Shaping a nanobody interface against a PqqD family protein

An exposed phenylalanine stands out on a strand of the target, a bacterial PqqD family protein. Beside it, helices present a hydrophobic patch edged with charged residues. The binder is a 125-residue nanobody, numbered sequentially rather than by an antibody scheme. All structures and outcomes here are computed, and none has been confirmed by experiment.

Target: MARPPANLLERVPRPRVEHFIQPETGRVTLKVPRFENRLLRRLFGWLNRSPTVDFRLDEIGSFVWLRMDGARTVGRISEETRAHFGQRVEPAYERVGLFCRNLLRDGLIRLDGSEPAR

Starting binder: QVQLQESGGGLVQPGGSLRLSCAASGLTGSPYSMGWFRQAPGKEREFVAMIDWILGETDYADSVKGRFTISRDNGKNTVYLQMDSLKPEDTAVYYCAAAKFIIFLFYDEKSYDSWGQGTQVTVSS

Structure prediction before any mutation:
Amino acid sequence: MARPPANLLERVPRPRVEHFIQPETGRVTLKVPRFENRLLRRLFGWLNRSPTVDFRLDEIGSFVWLRMDGARTVGRISEETRAHFGQRVEPAYERVGLFCRNLLRDGLIRLDGSEPAR
Amino acid sequence: QVQLQESGGGLVQPGGSLRLSCAASGLTGSPYSMGWFRQAPGKEREFVAMIDWILGETDYADSVKGRFTISRDNGKNTVYLQMDSLKPEDTAVYYCAAAKFIIFLFYDEKSYDSWGQGTQVTVSS
């Protein structure tokens, strides 16, 4: 797994979805919209179905998510994750970077300082 | 309770192909990450491949990249592992695994909360 580019490490992630924290475990659950399409969301509402789906994060994912606060860079989050979990998360920059990219591709976070949408 | 059932294992010559299937039942309301692990005789269980529910992102162990392909059926809770260019070192019991969360350490078996019984794959001349 390659080390992420330095420009990714300087970016600042922040959430695009609501979450809640399980008090007993400290684990994060994300509330992800069922559909990007407005008409499909309207259909589910008409059928009295929830407009969101709960996506649970594991222990390490929860730790990382909670540091995506619009102030910490990906690099800083990686260092804090390494400091907290040690060898379990090595190579930490690569793993946090990949996690951030996956969340970005899923529309669950945005990166401040990202290229303007075209 | 989530139940996973593997199928498709068997005996094959080096260079051959097999396709494993994993059917999941008891999945309710929640997205799942699904993957494959394998355990060769005398070795620890190791990660093979994973596919997540949200975008269908995949990851592979380095030892199988380019030879194995994980996929899923959009209409069913079924995951497949297409294994091509099989080598004797691929001989193992293959286990399907699932987790009810987005997994940070997808290569770590402790990240998965449901397991199948395993299916034997033997690559031998």

Each round makes one substitution in the binder and compares the result with the reference, the best design so far.

The first round tests P31I in CDR1, which is predicted to lower affinity sharply from the reference baseline. The proline rests against the target's V53 and F55, the exposed phenylalanine. The variant cannot be placed reliably, so its contacts are unknown. Proline may hold the loop in a shape that isoleucine does not preserve.

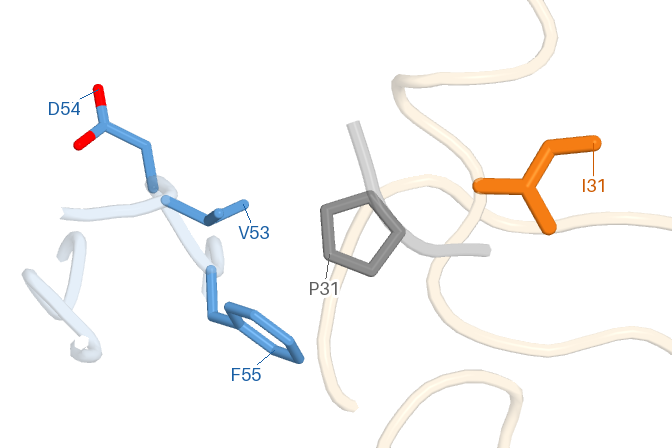
P31I, laid onto the earlier pose, is shown near target V53, D54 and F55, with the old side chain gray, the new one orange and target residues blue. Here and below, any dashes link polar atoms that lie close in one sampled model; the description keeps to bonds found in a majority of the models.

The F104Y variant, altered in CDR3, is expected to bind much worse. F104 lies among the target's I60, G61, V64, R95, V96 and F99, and its backbone hydrogen-bonds to target D58. Tyrosine yields no dependable binding arrangement. This largely nonpolar pocket plausibly lacks room or a partner for the added hydroxyl.

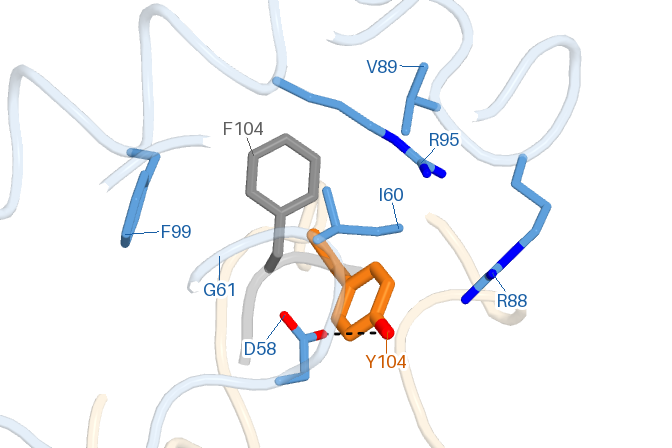
F104Y is shown with target D58, I60, G61, V89, R95 and F99.

Relative to the reference, I103P in CDR3 makes a far better predicted binder. Isoleucine only grazes target D58, and proline grazes D58 and F99. Elsewhere, binder Y32 gains contact with target F55, while binder Y107 stops leaning on target R95. With so little direct contact, the likely benefit is that proline restrains the backbone and positions its neighbours. I103P joins the reference.

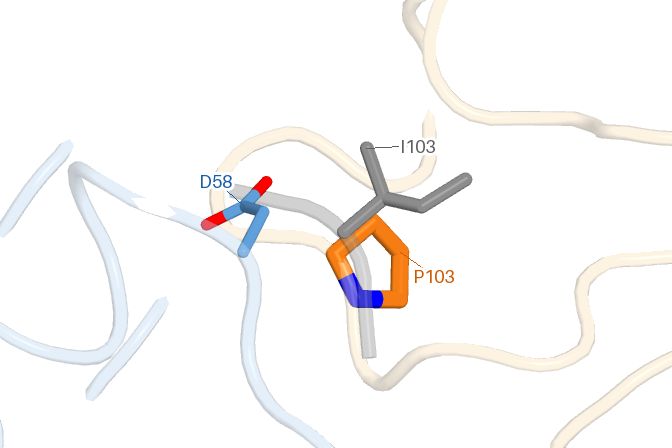
I103P is shown beside target D58.

For E57G in CDR2, the modelled result is improved binding. The glutamate lies against target R105 and forms a salt bridge with it, whereas glycine just brushes target R105 and D106. Binder F104 also trades contact with target V64 for G61. These changes do not readily explain the gain, though glycine may ease the loop's shape or remove a negative charge near target D106. E57G is carried forward with I103P.

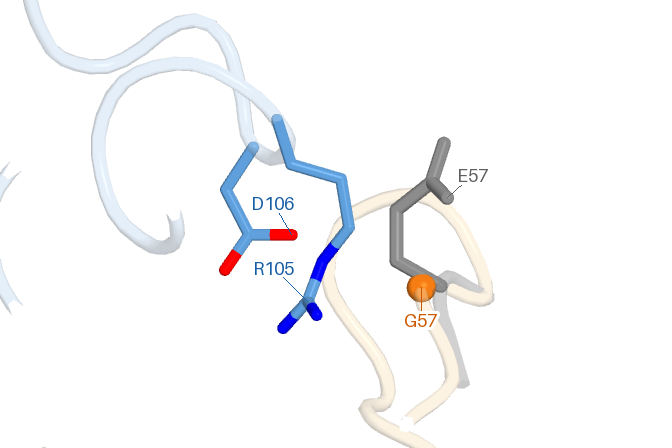
E57G is shown with target R105 and D106.

Given Y32K in CDR1, the binder is predicted to hold the target far more weakly. The tyrosine sits against target F55 and hydrogen-bonds to target D106. Lysine still touches F55 but bonds to the backbone of target D54 instead. A flexible chain probably makes a poor replacement for a ring that serves both an aromatic and a polar partner.

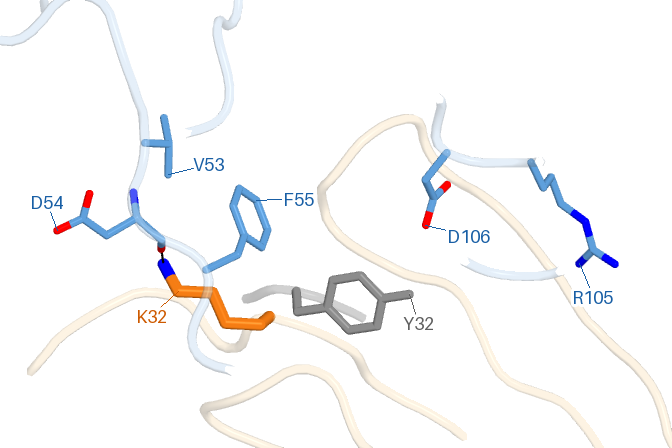
Y32K is shown with target V53, D54, F55, R105 and D106.

The P103D variant's computed engagement with the target fades markedly. In place of proline's light contacts, aspartate brings a negative charge close to target D58. Repulsion, together with the loss of proline's backbone restraint, is a reasonable explanation.

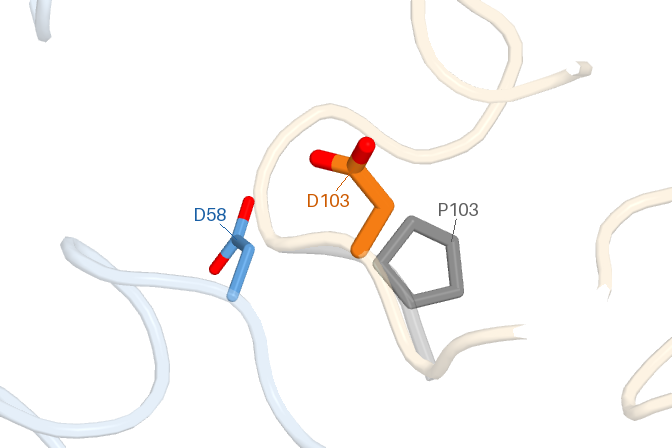
P103D is shown beside target D58.

Against the reference, F104G causes a steep fall in predicted affinity. Glycine removes the ring that now contacts the target's I60, G61, V89, R95, V96 and F99, and the prediction no longer settles on a reliable complex. Taken with F104Y, this suggests a pocket that needs filling with a closely fitting nonpolar group.

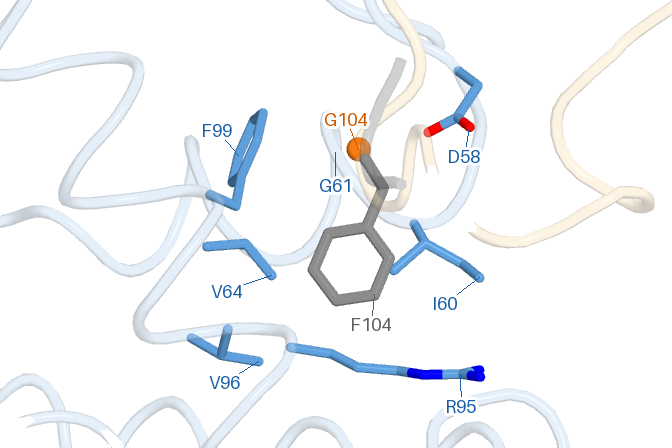
F104G is shown with target D58, I60, G61, V64, R95, V96 and F99.

The D52S variant, changed in CDR2, is expected to bind about equally well. Serine replaces a like-charge approach to target D106 with a hydrogen bond. Binder Y32 gains packing against that aspartate too, while binder Y107 loses its hydrogen bond to target R95 and touches target M1. The local chemistry looks kinder, but the gains may be small or offset, and the reference keeps D52.

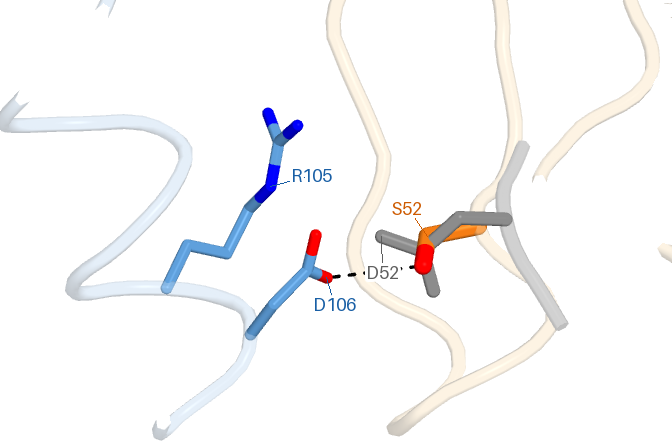
D52S is shown with target R105 and D106.

F106R in CDR3 makes a much poorer predicted binder than the reference. Phenylalanine rests on target N102. Arginine keeps that contact and adds a hydrogen bond, but places its positive charge near target R105, and the repulsion may outweigh the new bond. Binder Y107 also loses its bond to target R95, although D52S tolerates the same loss.

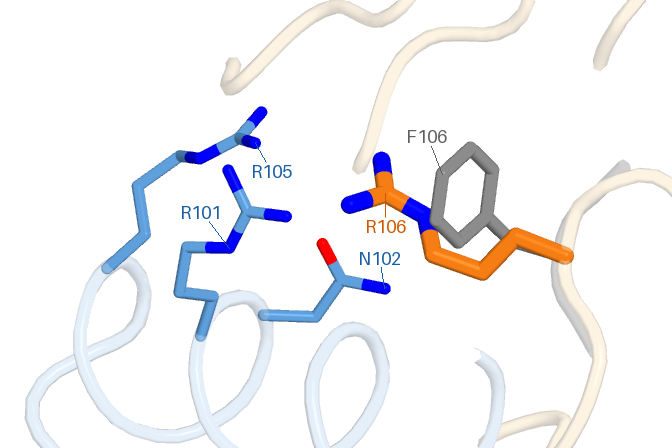
F106R is shown with target R101, N102 and R105.

Modelling I102V in CDR3 gives severely impaired binding. Isoleucine nestles against target F55 and L57 while its backbone hydrogen-bonds to that of target R56 and D58. Valine, one carbon smaller, keeps the backbone bonds but loses both side-chain contacts. The binder shifts, with its Y32 leaving target F55 and D106 and its I54 leaving D106. The extra reach of isoleucine appears to help seat the whole interface.

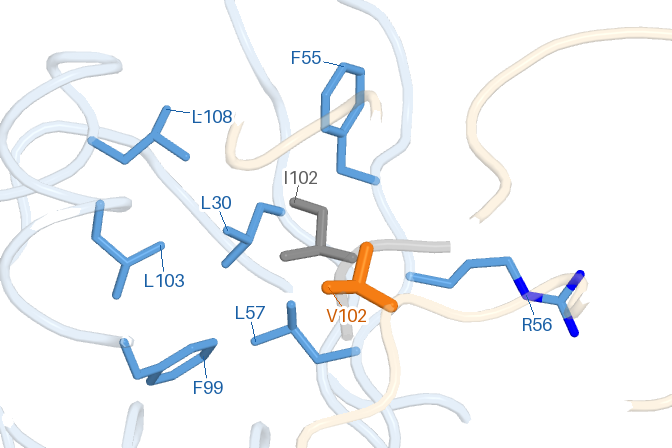
I102V is shown with target L30, F55, R56, L57, F99, L103 and L108.

With F101S in CDR3, the binder is expected to bind less well. Phenylalanine lies against target R56, and serine touches R56, L57 and D58. Binder P31 and D59 gain contacts, but binder Y32 loses target F55 and D106, and binder F106 loses target N102. Touching more residues may not make up for losing a broad ring against the arginine.

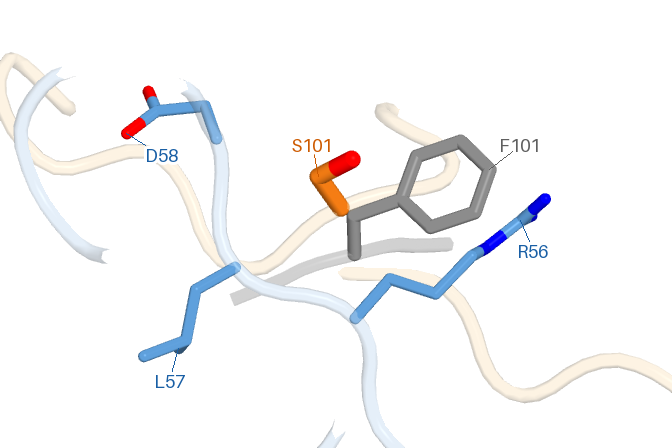
F101S is shown with target R56, L57 and D58.

Predicted engagement drops steeply for the M50F variant in CDR2. Methionine only skims target R105, and phenylalanine finds no lasting contact with the target. Binder Y32 again loses target F55 and D106, while binder P31 meets target V53 and F55. The effect is probably indirect, with the bulky ring disturbing the neighbouring loops.

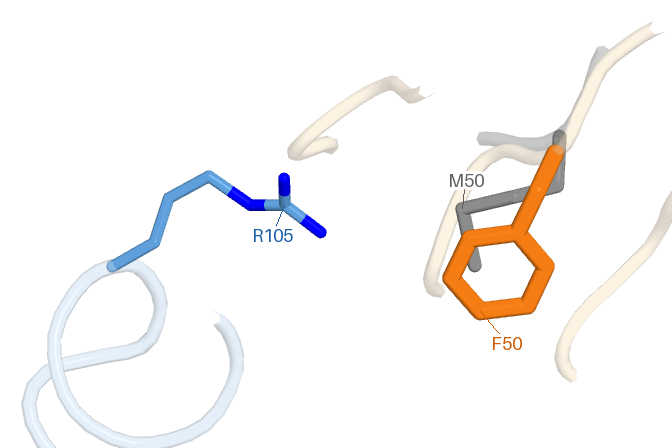
M50F is shown near target R105.

From the reference baseline, F101Y greatly lowers computed affinity. Tyrosine extends the contact from target R56 to L57 and D58, as serine does, and binder I54 loses contact with target D106. Both hydroxyl-bearing replacements do worse than phenylalanine, but the contacts do not explain why tyrosine costs more.

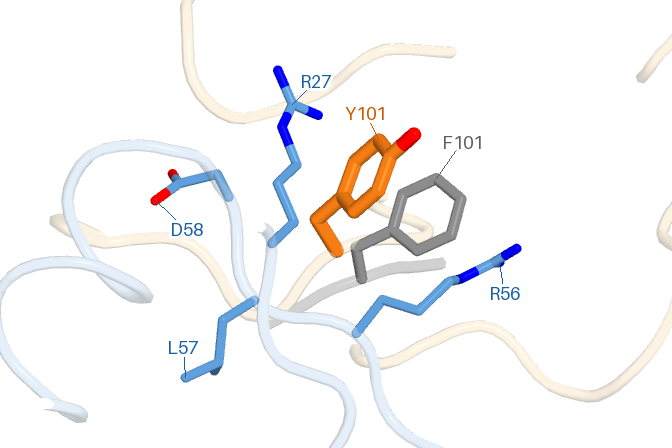
F101Y is shown with target R27, R56, L57 and D58.

The L105I variant, altered in CDR3, is predicted to bind about as well as the reference. Both side chains lie along target R95, which suggests that their exact branching matters little. Binder F106 and Y107 pick up target M1, and binder Y32 loses its hydrogen bond to target D106, so that bond alone seems dispensable. The reference keeps leucine.

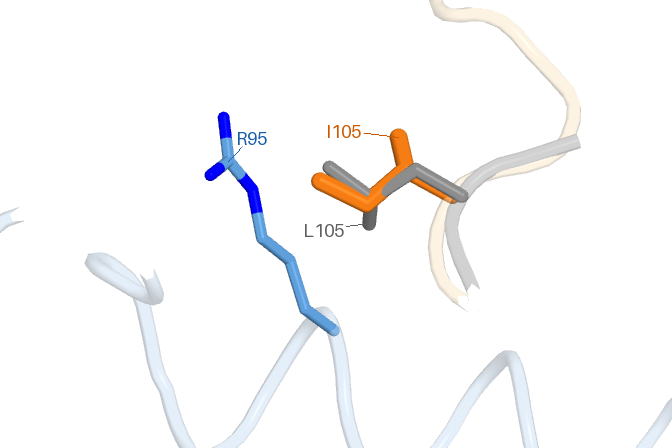
L105I is shown beside target R95.

Compared with the reference, L105D gives a roughly equivalent predicted binder. Aspartate keeps the contact with target R95 and adds a salt bridge, while binder Y107 loses its bond to that arginine and binder F104 loses target G61. One polar interaction may simply replace another. The substitution is not retained.

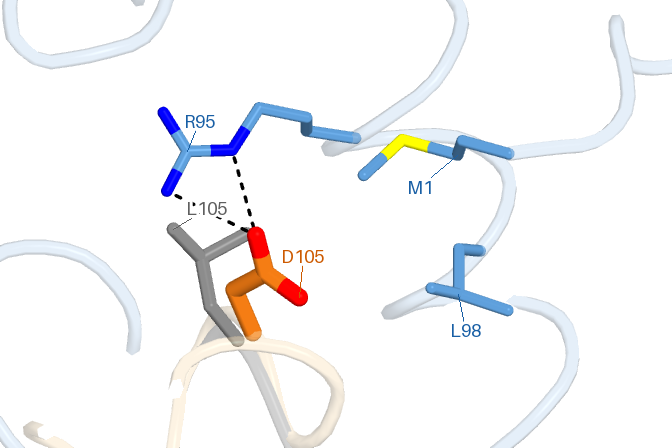
L105D is shown with target M1, R95 and L98.

The best design overall carries E57G+I103P and is predicted to bind far better than the starting nanobody, with a confidently modelled interface.

Final binder: QVQLQESGGGLVQPGGSLRLSCAASGLTGSPYSMGWFRQAPGKEREFVAMIDWILGGTDYADSVKGRFTISRDNGKNTVYLQMDSLKPEDTAVYYCAAAKFIPFLFYDEKSYDSWGQGTQVTVSS

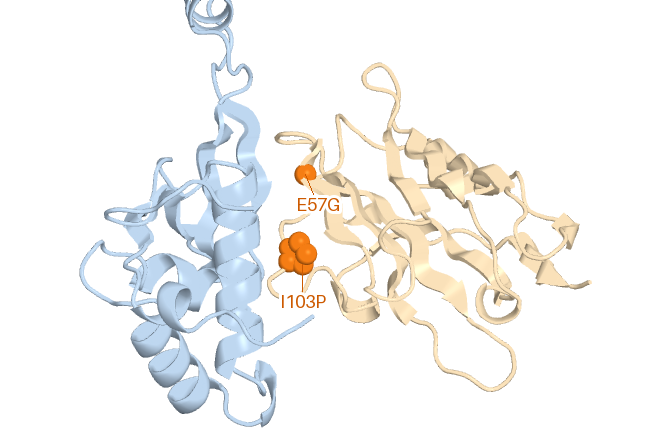
The whole final complex is shown with the target pale blue, the binder pale orange and the side chains that differ from the start as orange spheres.

The predictions favor an interface built around CDR3. Binder F104 fills the target's helical pocket, I102 reaches target F55 and L57, and the backbones of both form hydrogen bonds to the target's strand and adjoining loop. Between them, proline is preferred at position 103, probably for its rigidity. Phenylalanine suits binder position 101 against target R56 and position 106 against target N102, while position 105 accepts leucine, isoleucine or aspartate.

Outside CDR3, the predictions favor keeping binder P31, the aromatic Y32 against target F55, and the flexible M50. Glycine is preferred at binder position 57 despite the lost salt bridge, and in the final model binder T58 and D59 engage target R105 instead. They disfavor shrinking the hydrophobic anchors, adding a hydroxyl to binder F101 or F104, and introducing a negative charge beside target D58 or a positive one beside target R105. A new hydrogen bond or salt bridge does not by itself improve predicted binding here, where close nonpolar fit and loop shape appear to matter more.